The starting design is an antibody Fv that sits against a cupin domain-containing protein from Phycisphaerae, mainly through CDR-H3 of its heavy chain (HC), with support from CDR-H1 and the light chain (LC). All structures here are model-generated, and their binding effects are predicted rather than measured.

Target: MGTPLLDGTRPELVELLATCPIVAGATVSRALLNTPDGRVIVFAMDAGQEMSEHRAPFMASVQVLDGRLSFGVDGKDREMRANDWLIMPPNAPHRLLAIEPTRFVLTLFKRGS

Starting design: VH: QVQLQESGPGLVKPSETLSLTCTVSGFSIRYSPWSWIRQPPGKGLEWIGYIQYGKSPHFHSPLKSRVTISVDTSKNQFSLKLSSVTAADTAVYYCAKIVGIWTFGPGTLYYFDYWGQGTLVTVSS VL: DIQMTQSPSSLSASVGDRVTITCRASENIYGLLAWYQQKQGKAPKLLLYAVDFLEDGVPSRFSGSGSGTDYTLTISSLQPEDFATYFCQHYENNVFTFGQGTKLEIK

Modelled complex:
């Protein structure tokens, strides 16, 4: 993952869909914020792209910005669409399949330092 | 709960093919990569290879020419074939599930969260 | 490929001791490391991942630390069930690599 777009030291406005365009046949990401308090990443997955089972060591959320995402957590697959927001406890195993070209925001909530 | 179980012959003659199957329950084999790992008696762990459904497998380089790993989604199983075996292939063979984890550093850690109990395969005349 | 070297290869300790096992990578691995415990005759069991995160059900006497090339597993007060062989592991470029193992024996 590359250098985060933002450093969190001042107010900034970004348009999320512009930060990470869909790339044909690929999954790509853009780091927005990576601080001791948390991490924010935008993902862009073309249709049919998959992420095999993953965990996060912190509480995490997924917000779909556009498209259709099959999100598997706790052994159940759920379809997520724009503005759907899902929260996961630490270490919840999850997997993803983009049904359509999809962009989403992953947020990791690190305990305060 | 996710469980893995190795099965196959415990004795294989030199120059023949070792063939093992791992049966997965409590999880769809389609949704993770899967690995074979072996341990010669009294020695350390040696990674053999892994496969993810729909993708090309990856193998430990010294074994690559002798190893085949495949997935059968209808039986929720994956398998190992190791050809032209010698006594050096005597080991306990494990199947294992691969999972990735998001970190704050560069890259992703992949590791083995579930293992089968292991099956000893002896190569002997 | 990245090499993972554990030290010591074996050690003897008594119940209640604090023990430390080290794993050194041949180059920076950025904390991308897991630790396993293997009791004799059993499959390995995941203990820690990403340096210091405990797998569910692992007692809090186990802890991990390190950065760069040097990582440690610590058992703060050794229990009888902790006598086992311990392995570190890394993944990079489609290759899994294990350390050679550290055998922890009762004194």
């Amino acid at each position: 993952m590359g250098t985060p777009l933002l450093d969190g030291t001042r107010p900034e406005l970004v348009e999320l869909l512009a930060t990470c365009p869909i790339v044909a046949g690929a999954t790509v990401s853009r780091a927005l914020l990576n601080t001791p308090d948390g991490r924010v990443i935008v993902f862009a997955m073309d249709a049919g792209q998959e992420m095999s089972e993953h965990r996060a060591p912190f509480m995490a959320s997924v917000q779909v910005l556009d498209g259709r995402l099959s999100f598997g957590v706790d052994g159940k697959d759920r379809e997520m669409r724009a503005n759907d927001w899902l929260i996961m406890p630490p270490n919840a195993p999850h997997r993803l399949l983009a049904i359509e070209p999809t962009r989403f925001v992953l947020t990791l909530f690190k305990r305060g330092s | 709960q996710v469980q893995l179980q190795e099965s196959g012959p415990g004795l294989v003659k030199p120059s023949e093919t070792l063939s093992l199957t791992c049966t997965v329950s409590g999880f769809s084999i389609r949704y993770s990569p899967w690995s074979w790992i072996r341990q010669p008696p009294g020695k350390g762990l040696e990674w053999i290879g892994y496969i993810q459904y729909g993708k090309s497998p990856h193998f430990h380089s010294p074994l690559k020419s002798r190893v085949t790993i495949s997935v059968d989604t209808s039986k929720n199983q994956f398998s190992l074939k190791l050809s032209s075996v010698t006594a050096a292939d005597t080991a306990v063979y494990y199947c294992a599930k691969i999972v990735g984890i998001w970190t704050f550093g560069p890259g992703t850690l992949y590791y083995f969260d579930y293992w089968g109990q292991g099956t000893l395969v002896t190569v002997s005349s | 490929d990245i090499q993972m070297t554990q030290s010591p290869s074996s050690l003897s300790a008594s119940v209640g001791d604090r023990v430390t096992i080290t794993c050194r990578a041949s180059e920076n691995i950025y904390g991308l490391l897991a630790w396993y415990q293997q009791k004799q005759g059993k499959a390995p069991k995941l203990l820690l991942y990403a340096v210091d995160f405990l797998e569910d059900g692992v007692p809090s006497r186990f802890s991990g630390s390190g950065s760069g090339t040097d990582y440690t597993l610590t058992i703060s007060s050794l229990q009888p069930e902790d006598f086992a062989t311990y392995f570190c592991q890394h993944y990079e470029n489609n290759v899994f690599t294990f350390g050679q193992g550290t055998k922890l024996e009762i004194k």

Numbering runs sequentially along each chain. HC G100 and W102 form backbone hydrogen bonds with the target loop carrying E53 and R55, while the W102 ring nestles among target F43, M51, H54, A56 and L106. Salt bridges link HC K97 to target E53 and LC E55 to target R55.

The first candidate changes HC K to Y at position 97 and HC I to D at position 101. The lysine pairs with target E53, and the isoleucine rests against target R55 and P57. Predicted binding is far weaker, and the parent sequence stays. No reliable pose emerges, but losing a salt bridge while adding an acid near target E53 plausibly upsets the charge balance.

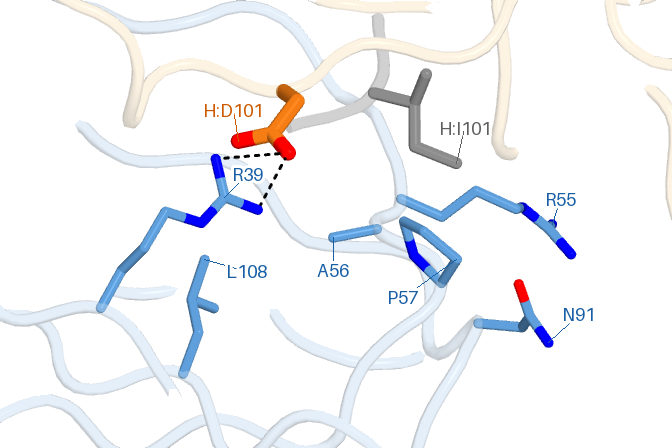
HC I to D at position 101 is shown near target R55 and P57, with the old side chain gray, the new one orange and target residues blue. In every panel, a dashed line is a polar contact in that particular model; a bond that most other predictions lack is treated as absent in the text.

Next come HC V to I at position 99 and HC F to M at position 104. The valine touches target E53 and H54, and the phenylalanine lies against target G38, R39, F58, L108 and K110. This candidate ranks better and becomes the parent sequence. HC I99 now also reaches target R55, which gains a hydrogen bond from HC Y111. HC M104 keeps the backbone bond to target N34, though its packing narrows to F58 and K110. Fuller contact around target R55 may explain the gain, but neither edit is tested alone.

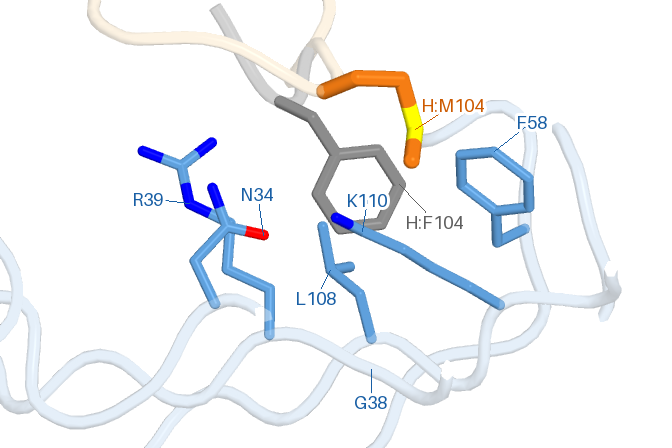
HC F to M at position 104 is shown with target N34, F58 and K110.

Another candidate combines HC F to Y at position 27 with HC G to D at position 105. The phenylalanine contacts target E53, and the glycine backbone hydrogen-bonds to target R39. The pair is predicted to impair binding and is dropped. Its placement is uncertain, though the loop may need glycine's flexibility, or the added hydroxyl may fit poorly.

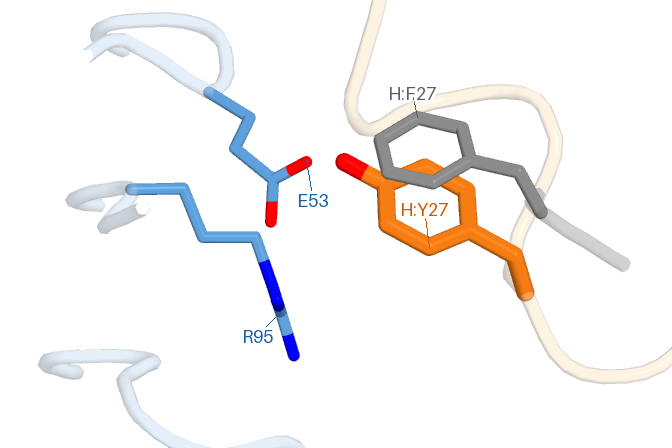
HC F to Y at position 27 is shown with target E53 and R95.

The next edits are HC Y to W at position 31 and HC P to L at position 106. The tyrosine leans on target R95 and shares a backbone bond with target E53, while the proline grazes target M1 and R39. The candidate ranks far lower. With no dependable structure, one can only suspect that tryptophan crowds its site or that proline helps shape CDR-H3.

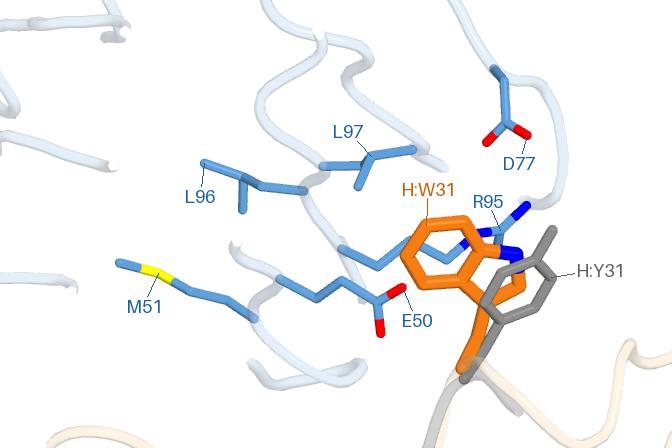
HC Y to W at position 31 is shown near target E50, M51 and R95.

HC P to Q at position 33 is then paired with HC G to D at position 105. The proline sits against target S52, and the glycine backbone bonds to target R39. The combination is computed to be strongly unfavorable, and no convincing pose is found. Both edits replace residues with distinctive backbone geometry, so altered loop shapes are a reasonable guess.

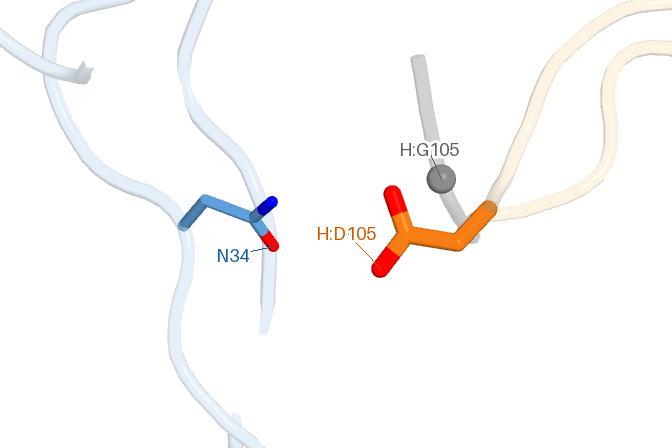
HC G to D at position 105 is shown with target N34.

The following candidate takes HC S to I at position 32 and LC F to M at position 53. The serine brushes target S52 and E53, and the phenylalanine covers target P57 and F58. Predicted binding is much weaker. The new contacts are unresolved, but isoleucine may crowd CDR-H1, and methionine may match the target's rings less well than a flat phenyl group does.

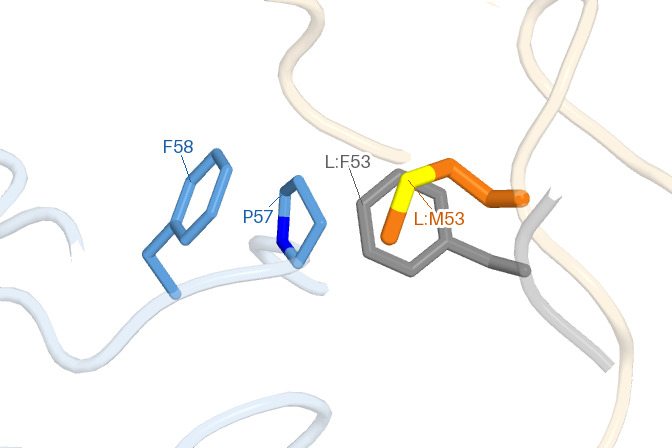
LC F to M at position 53 is shown beside target P57 and F58.

Next are HC G to D at position 100 and HC Y to D at position 111. The glycine bonds to the backbone of target E53 and R55, and the tyrosine hydrogen-bonds to that arginine. This ranks far worse and yields no trustworthy pose. Target E53 could repel the added acids, and aspartate may not fit where the backbones meet.

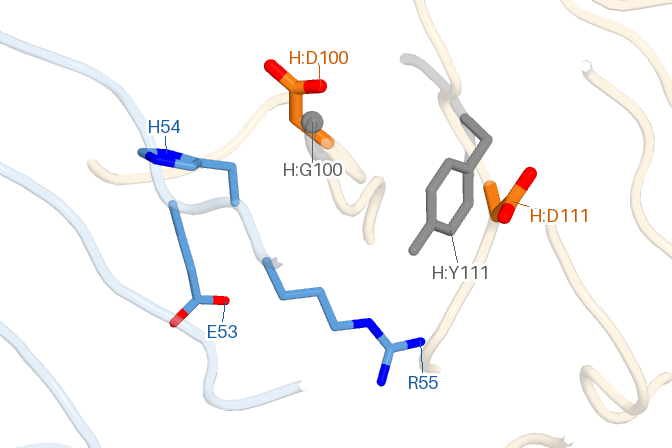
HC G to D at position 100 and Y to D at position 111 are shown with target E53, H54 and R55.

HC G to Q at position 100 comes with LC F to Y at position 53. The glycine pairs with the backbone of target E53 and R55, while the phenylalanine meets target P57 and F58. The edits are predicted to impair binding severely, and the complex cannot be placed reliably. Glutamine is neutral, so size may matter at HC position 100, although the LC hydroxyl could also be responsible.

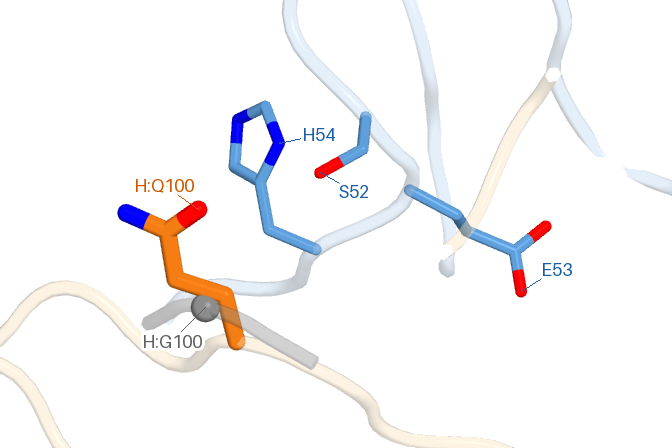
HC G to Q at position 100 is shown with target S52, E53 and H54.

Another candidate makes HC K to R at position 97 and HC D to R at position 113. The lysine forms a salt bridge with target E53, and the aspartate sits close to that same negative charge. It ranks far lower, with no clear pose. Removing a repulsion looks helpful on paper, but neighboring arginines may crowd and repel each other.

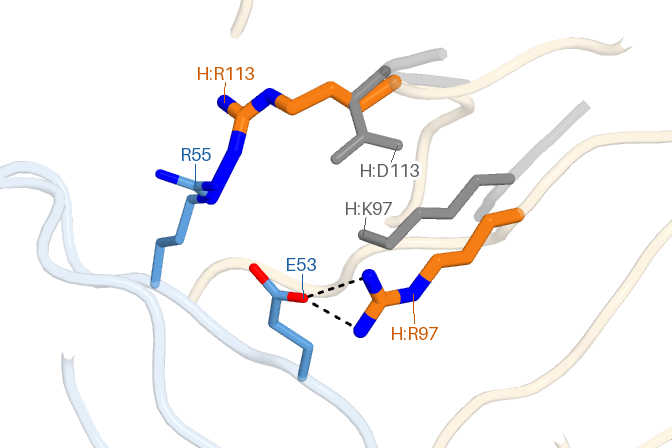
HC K to R at position 97 and D to R at position 113 are shown with target E53 and R55.

Then come HC T to S at position 108 and LC E to K at position 55. The threonine only skims target H54, whereas the glutamate pairs with target R55. Predicted binding is weaker. Neither new residue holds a consistent target contact, and HC Y111 loses its hydrogen bond to target R55. The charge reversal beside that arginine is the likelier cause.

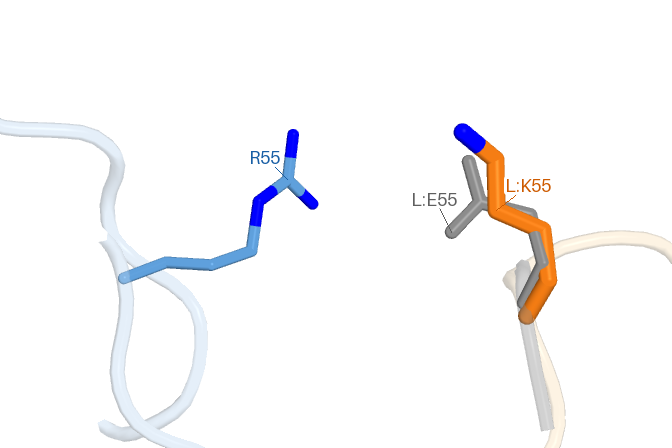
LC E to K at position 55 is shown with target R55.

The next pairing is HC G to K at position 100 and HC G to D at position 105. The former glycine makes backbone bonds to target E53 and R55, the latter to target R39. The result is computed to be highly unfavorable. No pose is secure enough to inspect, but limited room or lost backbone freedom would fit the earlier results at both positions.

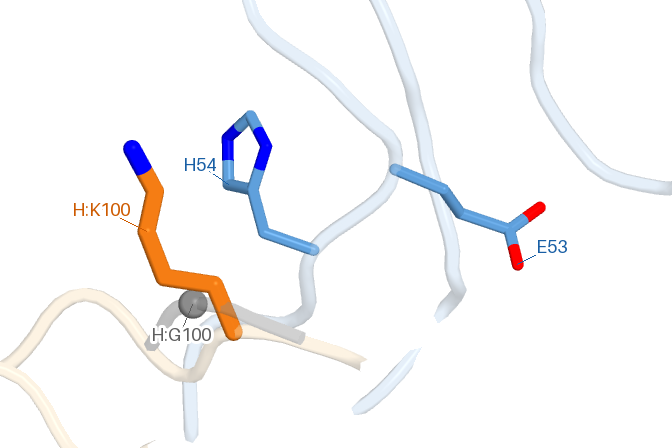
HC G to K at position 100 is shown near target E53 and H54.

HC G to A at position 100 is then tried with HC I to S at position 101. The glycine bonds to target E53 and R55, and the isoleucine contacts target R55 and P57. The candidate ranks about the same, so the parent sequence is kept. Alanine preserves the backbone bonds and touches target H54, while serine hydrogen-bonds to the target R55 backbone. LC Y49 gains packing against target P57, but HC Y110 loses its hold on target H54. A methyl group apparently fits, with gains and losses roughly cancelling.

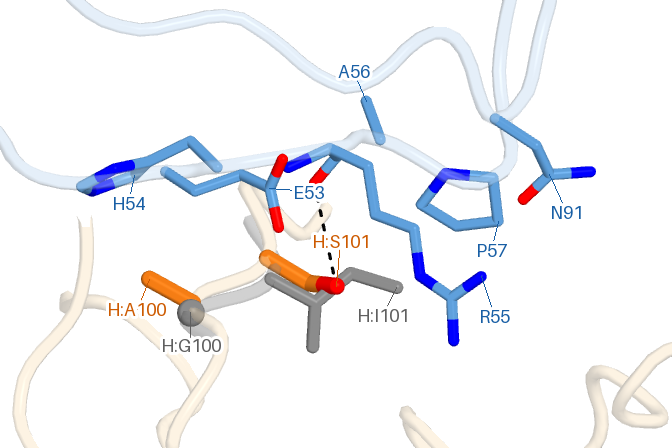
HC G to A at position 100 and I to S at position 101 are shown with target E53, H54, R55 and P57.

The following edits are HC Y to W at position 111 and LC F to W at position 53. The tyrosine hydrogen-bonds to target R55, and the phenylalanine lies over target P57 and F58. Predicted binding is far weaker. The arrangement is too uncertain to read, though either tryptophan could be too bulky for its site.

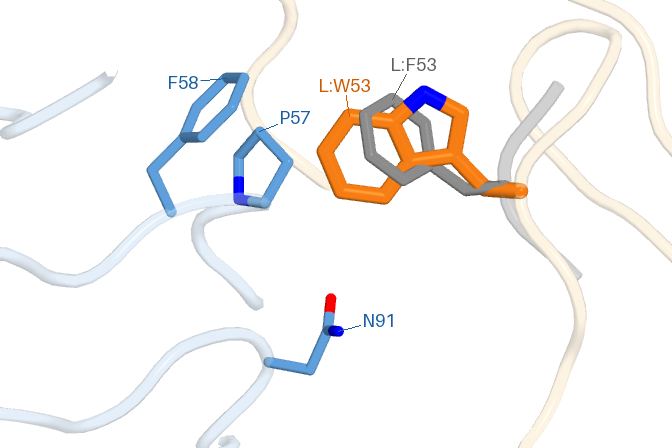
LC F to W at position 53 is shown with target P57, F58 and N91.

Another candidate carries HC Y to H at position 53 and HC Y to I at position 111. HC Y53 has no lasting target contact, while HC Y111 hydrogen-bonds to target R55. It ranks far higher and becomes the parent sequence. The histidine makes no stable contact either, and the isoleucine only brushes target R55. LC Y49 now hydrogen-bonds to that arginine and rests on target P57, which HC I101 no longer touches. A smaller nonpolar residue at HC position 111 may let the LC settle against the target loop, but an indirect effect of the histidine cannot be excluded.

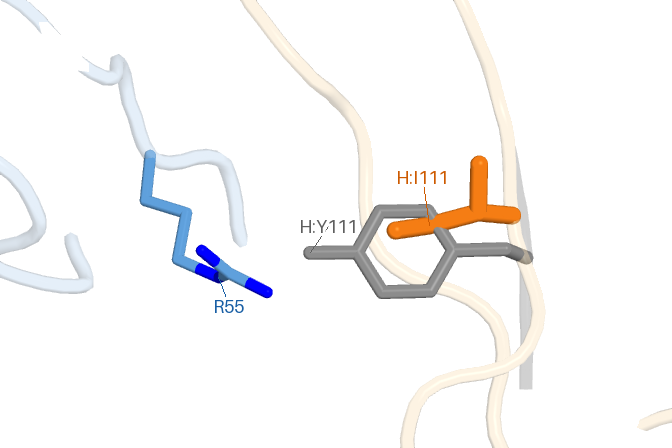
HC Y to I at position 111 is shown with target R55.

Next, HC I to V at position 99 and HC M to F at position 104 restore the starting residues there. In the current parent sequence, the isoleucine touches target E53, H54 and R55, and the methionine contacts target G38, R39, F58, L108 and K110. Predicted binding is essentially unchanged, and the parent sequence stays. Valine gives up target R55, while phenylalanine matches methionine's contacts, including the backbone bond to target N34. The earlier advantage of isoleucine and methionine thus seems to depend on the surrounding sequence.

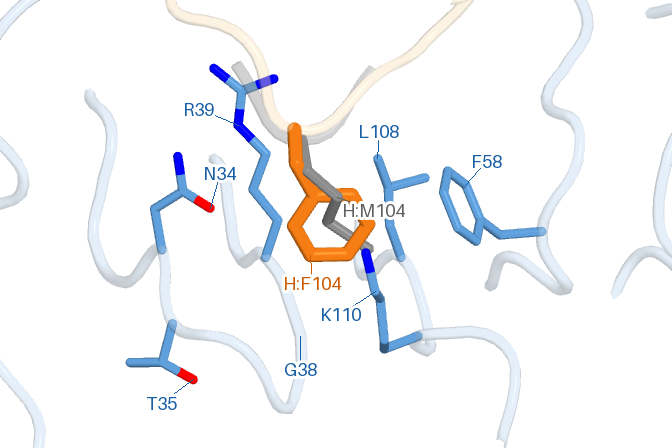
HC M to F at position 104 is shown with target N34, R39, F58 and K110.

The best design overall carries HC Y to H at position 53, V to I at position 99, F to M at position 104 and Y to I at position 111. Its predicted binding is far stronger than the starting design's, and its interface is modelled with confidence.

Final design: VH: QVQLQESGPGLVKPSETLSLTCTVSGFSIRYSPWSWIRQPPGKGLEWIGYIQHGKSPHFHSPLKSRVTISVDTSKNQFSLKLSSVTAADTAVYYCAKIIGIWTMGPGTLYIFDYWGQGTLVTVSS VL: DIQMTQSPSSLSASVGDRVTITCRASENIYGLLAWYQQKQGKAPKLLLYAVDFLEDGVPSRFSGSGSGTDYTLTISSLQPEDFATYFCQHYENNVFTFGQGTKLEIK

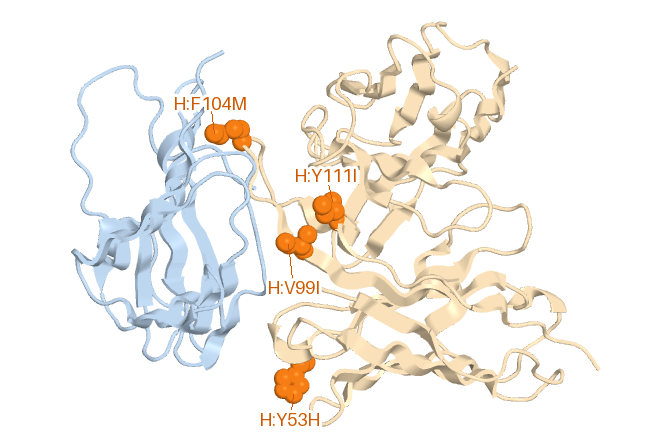
The whole final complex is shown with the target pale blue, the binder pale orange and side chains that differ from the start as orange spheres.

Against this target, the predictions favor a CDR-H3 that pairs backbone to backbone with target E53 and R55, with glycine or perhaps alanine at HC position 100. HC W102 fills a largely hydrophobic pocket and hydrogen-bonds to target H94, though no edit tests it. HC position 99 accepts valine or isoleucine, and position 104 phenylalanine or methionine. Around this core, the favored design keeps HC K97 opposite target E53, LC E55 opposite target R55, and LC F53 on target P57 and F58. It also combines HC I111 with HC H53, while LC Y49 engages target R55 and P57.

Because the edits come in pairs, the warnings are tentative. The predictions disfavor larger side chains at HC position 100, aspartate at HC position 105, disturbed salt bridges, and aspartate or tryptophan at HC position 111. They also favor leaving LC F53 and the CDR-H1 contact residues as they are.